# Editing a nanobody against 7-carboxy-7-deazaguanine synthase

The target is bacterial 7-carboxy-7-deazaguanine synthase.

Target sequence: MKNNGRLLVCETFRSIQGESSYAGYPCFFIRLTGCNLRCTYCDTVYAYEGGQETEIEALIDDATGSGLGLVEVTGGEPLLQENAFILISGLADEGFKVLVETNGSRDISKLDKRCVAIIDIKTPGSGMAGRMDFGILKRLRKQDEIKFVITSPDDYVWSKGVIKEYGLKEERVLFSPSTGAVKPEDLAGWMLDDGLSVRLNLQIHKYIFSDRRGV

Starting nanobody, numbered sequentially along its chain: QVQLVESGGALVQPGGSLRLSCAASGFTVSRYNMRWYRQAPGKEREWVAAILTGINEITYEDSVKGRFTISRDDARNTVYLQMNSLKPEDTAVYYCAAPPPSRGPFFSRTRGYQHWGQGTQVTVSS

Every binding outcome here is computed from a predicted structure, and nothing is measured.

## T110G

Problem: With the starting nanobody as the reference, what does T110G in CDR3 do?

Solution: Predicted binding stays about the same, so the edit is not kept. T110 only grazes target R14, D62, G65 and S66, and glycine retains a faint contact with target D62. The threonine side chain seems to contribute little.

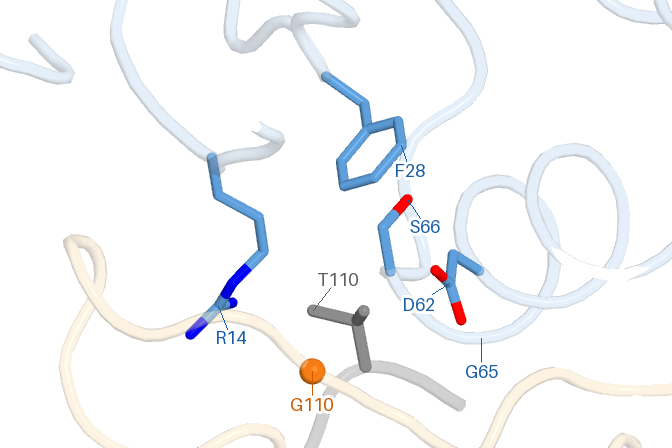
T110G is shown with the old side chain in gray, the new residue in orange, and target R14, F28, D62, G65 and S66 in blue. Only one of the repeated predictions is pictured each time, with dashes for its possible hydrogen bonds; the discussion ignores those that don't recur across predictions.

## T110P/R111S/Q114R

Problem: How does the CDR3 variant T110P/R111S/Q114R compare with the reference?

Solution: It is predicted to bind worse and is dropped. Binder positions 110 and 111 lose their light contacts around target D62, and binder P99 leaves target G67. R114 adds a hydrogen bond to target T64 and binder F107 settles against target G65, but these gains apparently do not compensate.

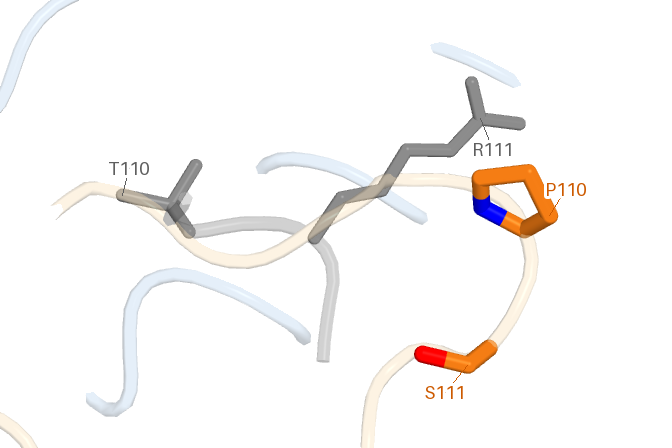
T110P and R111S are shown with the old binder laid onto the new pose and no target residue near enough to draw.

## L52I

Problem: What follows from L52I, which swaps a CDR2 leucine for its isomer?

Solution: The edit is predicted to weaken binding greatly, and leucine stays. L52 rests against target G69, F96 and K97, whereas the variant cannot be placed reliably on the target. Isoleucine branches closer to the backbone, so this spot may need a particular shape as well as a hydrophobic side chain.

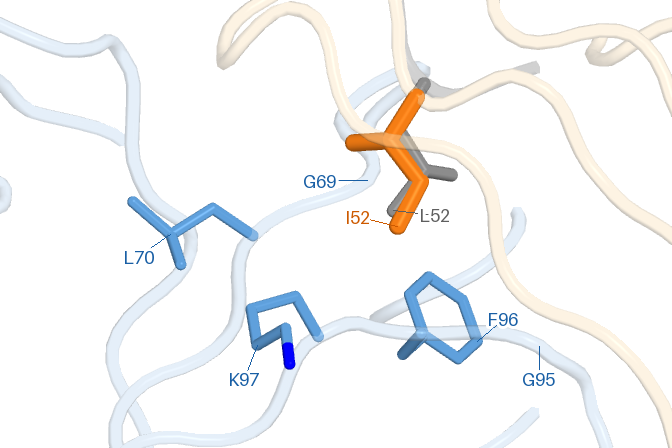
L52I is shown with target G69, L70, G95, F96 and K97.

## I55L/R103Y/F106N

Problem: What happens with I55L/R103Y/F106N, one edit in CDR2 and two in CDR3?

Solution: The modelled interaction gets weaker, and the reference stands. L55 keeps the isoleucine's partners, target Y25, L70 and K97. Y103 trades packing against target G67 for a backbone hydrogen bond to target R14, and N106 has no stable partner.

Binder F107 gains packing, but L52 loses target F96 and K97, and binder E57 loses its hydrogen bond to target Y22. Disturbed CDR2 contacts may be the cost, though no single edit can be blamed.

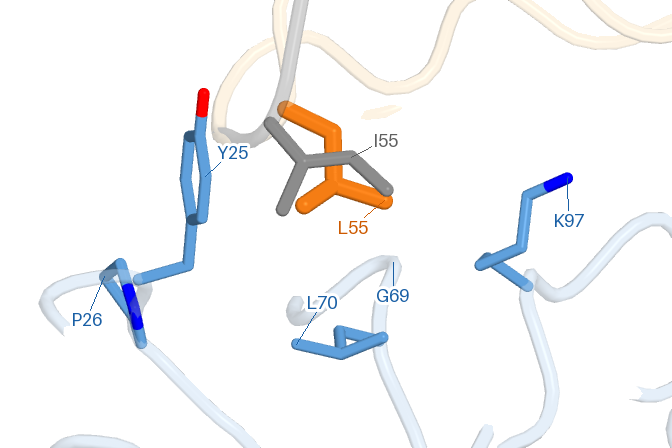
I55L is shown with target Y25, P26, G69, L70 and K97.

## R103F

Problem: Does R103F, placing an aromatic ring in CDR3, make a difference?

Solution: Predicted binding is essentially unchanged, and arginine is retained. R103 lies against target G67, while phenylalanine also reaches target R14 and S66. The broader contact brings no evident benefit.

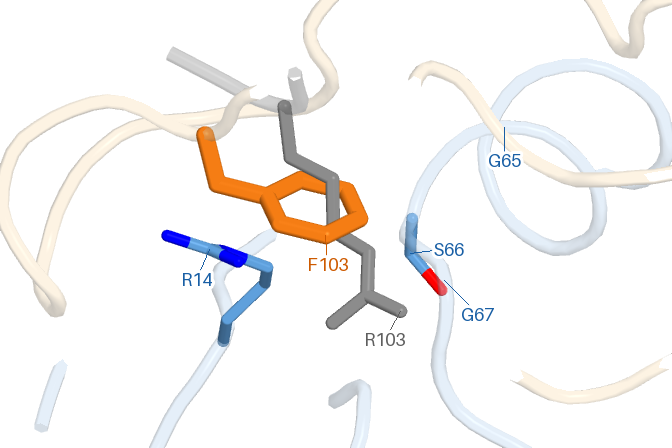
R103F is shown with target R14, G65, S66 and G67.

## R103E

Problem: What about reversing the charge there with R103E?

Solution: The modelled interaction holds about level, leaving the reference in place. Glutamate might attract target R14, yet it finds no lasting partner. Binder L52, E57 and G104 also lose contacts with target K97, Y22 and R14 respectively. The contacts do not explain why this costs so little, but position 103 appears tolerant.

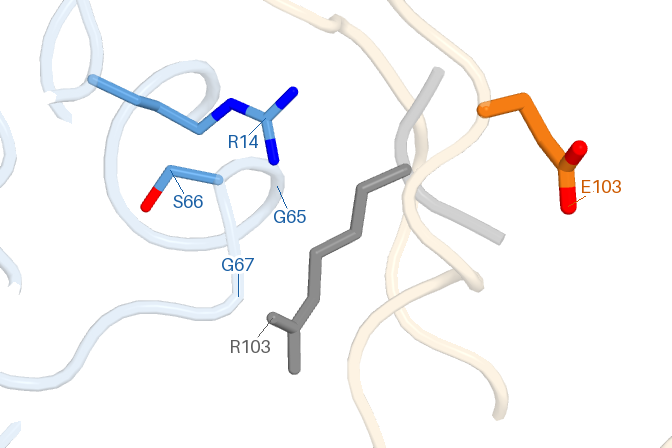
R103E is shown with target R14, G65, S66 and G67.

## F106V/R111S/Q114R

Problem: How does F106V/R111S/Q114R in CDR3 fare?

Solution: The combination is expected to hurt binding and is set aside. V106 presses against target R14, which phenylalanine only brushes, and S111 remains peripheral. R114 keeps the packing against target T64, adding a hydrogen bond to it and a salt bridge to target E94.

These gains do not explain the result. R111S/Q114R also appears in an earlier unfavorable variant, which casts suspicion on the pair without isolating it.

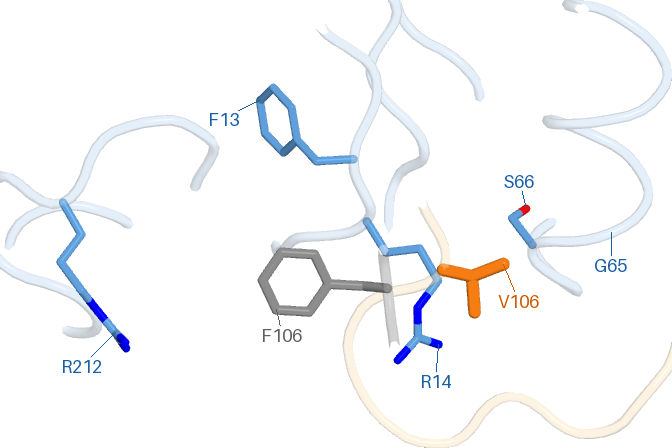
F106V is shown with target F13, R14, G65, S66 and R212.

## A50E/R111F/G112S

Problem: What is the effect of A50E/R111F/G112S, spanning CDR2 and CDR3?

Solution: It is predicted to impair binding severely and is discarded. In the reference, A50 skims target G95, while R111 and G112 lie near target D61. The variant has no dependable pose to compare. Larger side chains at 50 and 112 might crowd the interface, and losing arginine might remove attraction to acidic target D61 and D62.

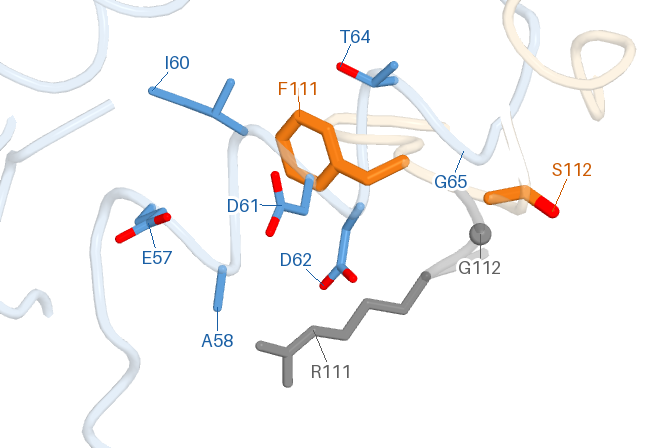
R111F and G112S are laid onto the earlier design's pose beside target residues including A58, D61, D62, T64 and G65.

## N33Q/F106G/F107S

Problem: What comes of N33Q/F106G/F107S, which lengthens a CDR1 amide and removes two CDR3 rings?

Solution: This variant is predicted to bind better and becomes the reference. Q33 keeps the hydrogen bond to the backbone of target G67, and replaces the one to L68 with packing against target L68 and G69. G106 forms a backbone-to-backbone hydrogen bond with target R14. S107 lightly meets target T12, F13 and G214, where F107 has no stable contact.

Binder S102 and P105 also gain packing against target L68 and F209 respectively. Smaller residues may let the loop settle closer, although the three edits cannot be credited separately.

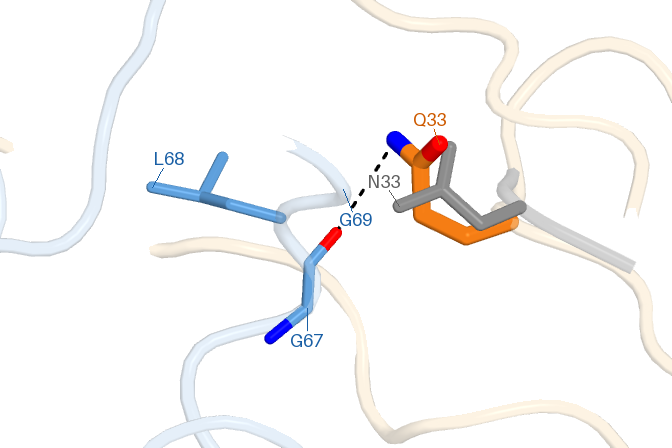
N33Q is shown with target G67, L68 and G69.

## L52T/G54D/Y113F

Problem: How does this reference respond to L52T/G54D/Y113F, in CDR2 and CDR3?

Solution: The modelled interaction gets much weaker, so the variant is rejected. In the reference, L52 sits against target G69 and K97, G54 grazes target Y25 and P26, and Y113 has no regular partner. The variant's placement is too uncertain to assign contacts. Threonine branches near the backbone like isoleucine, making L52T a plausible but unproven cause.

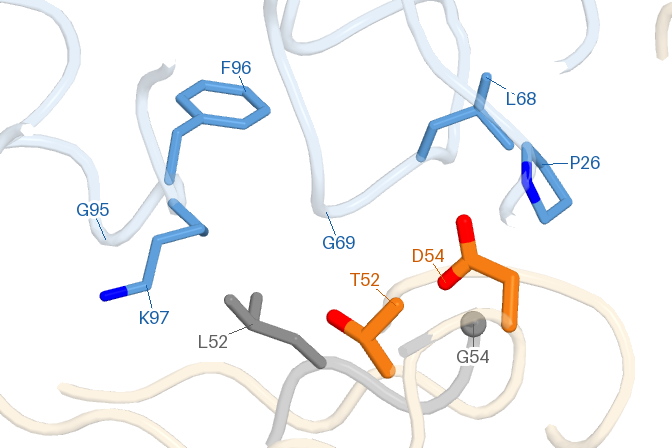
G54D and L52T are shown with target P26, L68, G69, G95, F96 and K97.

## S108G

Problem: What does removing a CDR3 side chain with S108G do?

Solution: It is predicted to strengthen binding and joins the reference. Serine's hydrogen bond to target R14 disappears, leaving glycine in light contact with target T12 and R14. That loss does not explain the gain, but glycine may permit a backbone shape that suits this surface.

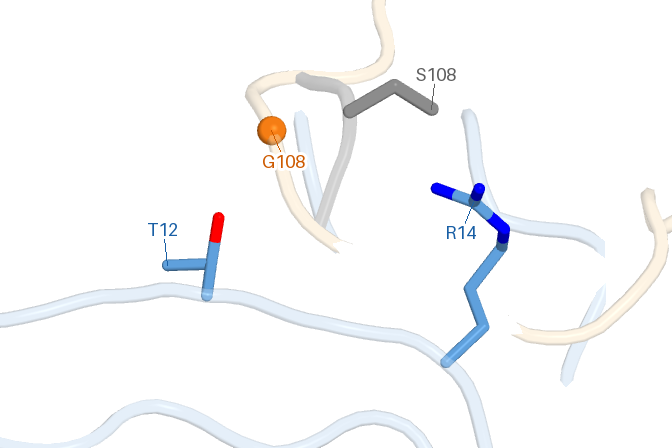
S108G is shown with target T12 and R14.

## P100L/P101H/G106W

Problem: What happens when P100L/P101H/G106W brings larger side chains into CDR3?

Solution: The variant is predicted to bind far worse and is not carried forward. L100 loses the proline's packing against target G65, which H101 only brushes. W106 keeps the backbone bond to target R14 and adds packing against target R212 and V215, while binder T110 also meets R14.

However, binder S102 leaves target G67 and L68, and P105 leaves target F209. Replacing two prolines and a glycine probably changes the loop's shape at a cost the new contacts cannot repay.

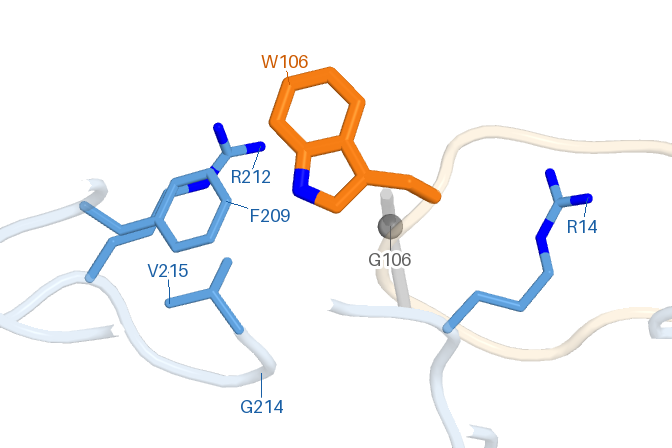
G106W is shown with target R14, F209, R212, G214 and V215.

## G54D

Problem: What does G54D in CDR2 do on its own?

Solution: It is expected to help binding and enters the reference. Where glycine makes only glancing contacts, aspartate rests against target P26 and hydrogen-bonds to the backbone of target G69. This anchor seems to outweigh the packing that binder Q33 and S102 lose along target G67 to G69. It also points suspicion away from G54D in L52T/G54D/Y113F, although that variant lacks S108G.

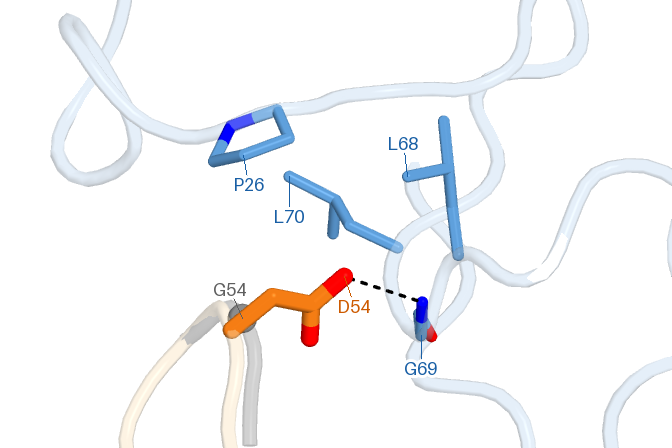
G54D is shown with target P26, L68, G69 and L70.

## R35L

Problem: How does the hydrophobic replacement R35L in CDR1 turn out?

Solution: It is predicted to weaken binding sharply, so arginine stays. R35 donates a hydrogen bond to the backbone of target E94, which leucine's side chain cannot do. Binder L52 also loses target F96, while Q33 and D54 gain packing against target L68. Arginine's reach and polar tip probably help secure this region.

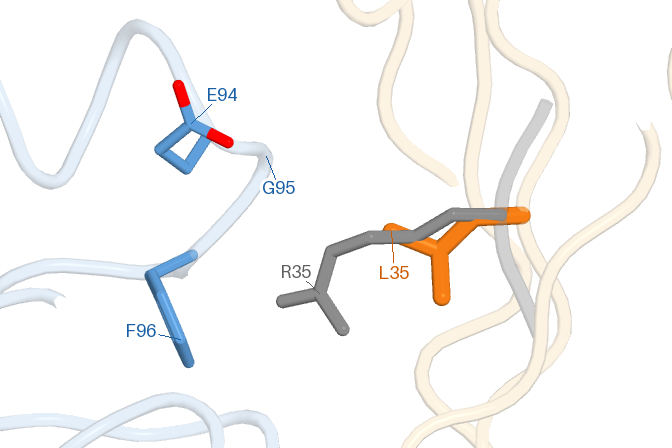
R35L is shown with target E94, G95 and F96.

## N33Q/G54D/F106G/F107S/S108G

The best design overall carries these five edits and is predicted to bind far better than the start, with a confidently modelled interface.

Final sequence: QVQLVESGGALVQPGGSLRLSCAASGFTVSRYQMRWYRQAPGKEREWVAAILTDINEITYEDSVKGRFTISRDDARNTVYLQMNSLKPEDTAVYYCAAPPPSRGPGSGRTRGYQHWGQGTQVTVSS

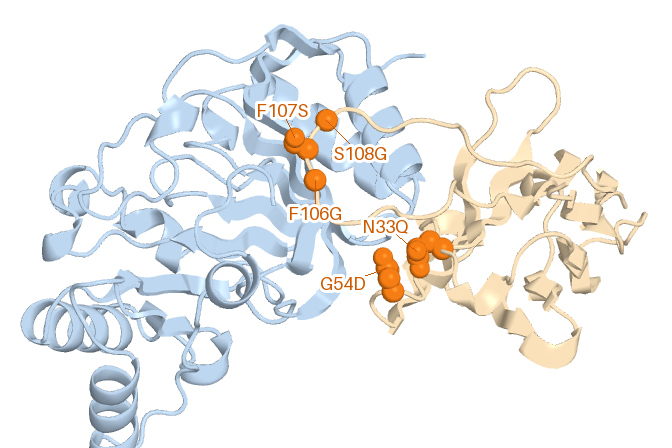
The final complex is shown with the target in pale blue, the binder in pale orange, and side chains that differ from the start as orange spheres.

## What does this target want from a binder?

The predictions favor well-fitted hydrophobic side chains surrounded by polar anchors. Binder L52 covers target G69, F96 and K97, with I55 and framework W47 packing alongside. Binder Q33, R35, D54 and T59 hydrogen-bond to the target backbone at G67, E94, G69 and G95 respectively. Binder Y37 bonds to target E94, and binder E57 and D62 pair with target K97 and K113, though no edit tests these contacts.

In CDR3, the predictions favor small residues at 106 to 108, where the final design's glycines bond backbone to backbone with target R14 and T12. Binder position 103 tolerates varied chemistry, at least in the starting loop.

The predictions argue most directly against isoleucine at binder position 52 and leucine at 35. Combined edits also caution against replacing P100, P101 and G106 with bulky residues, against A50E/R111F/G112S, and against R111S/Q114R, even when a variant adds contacts.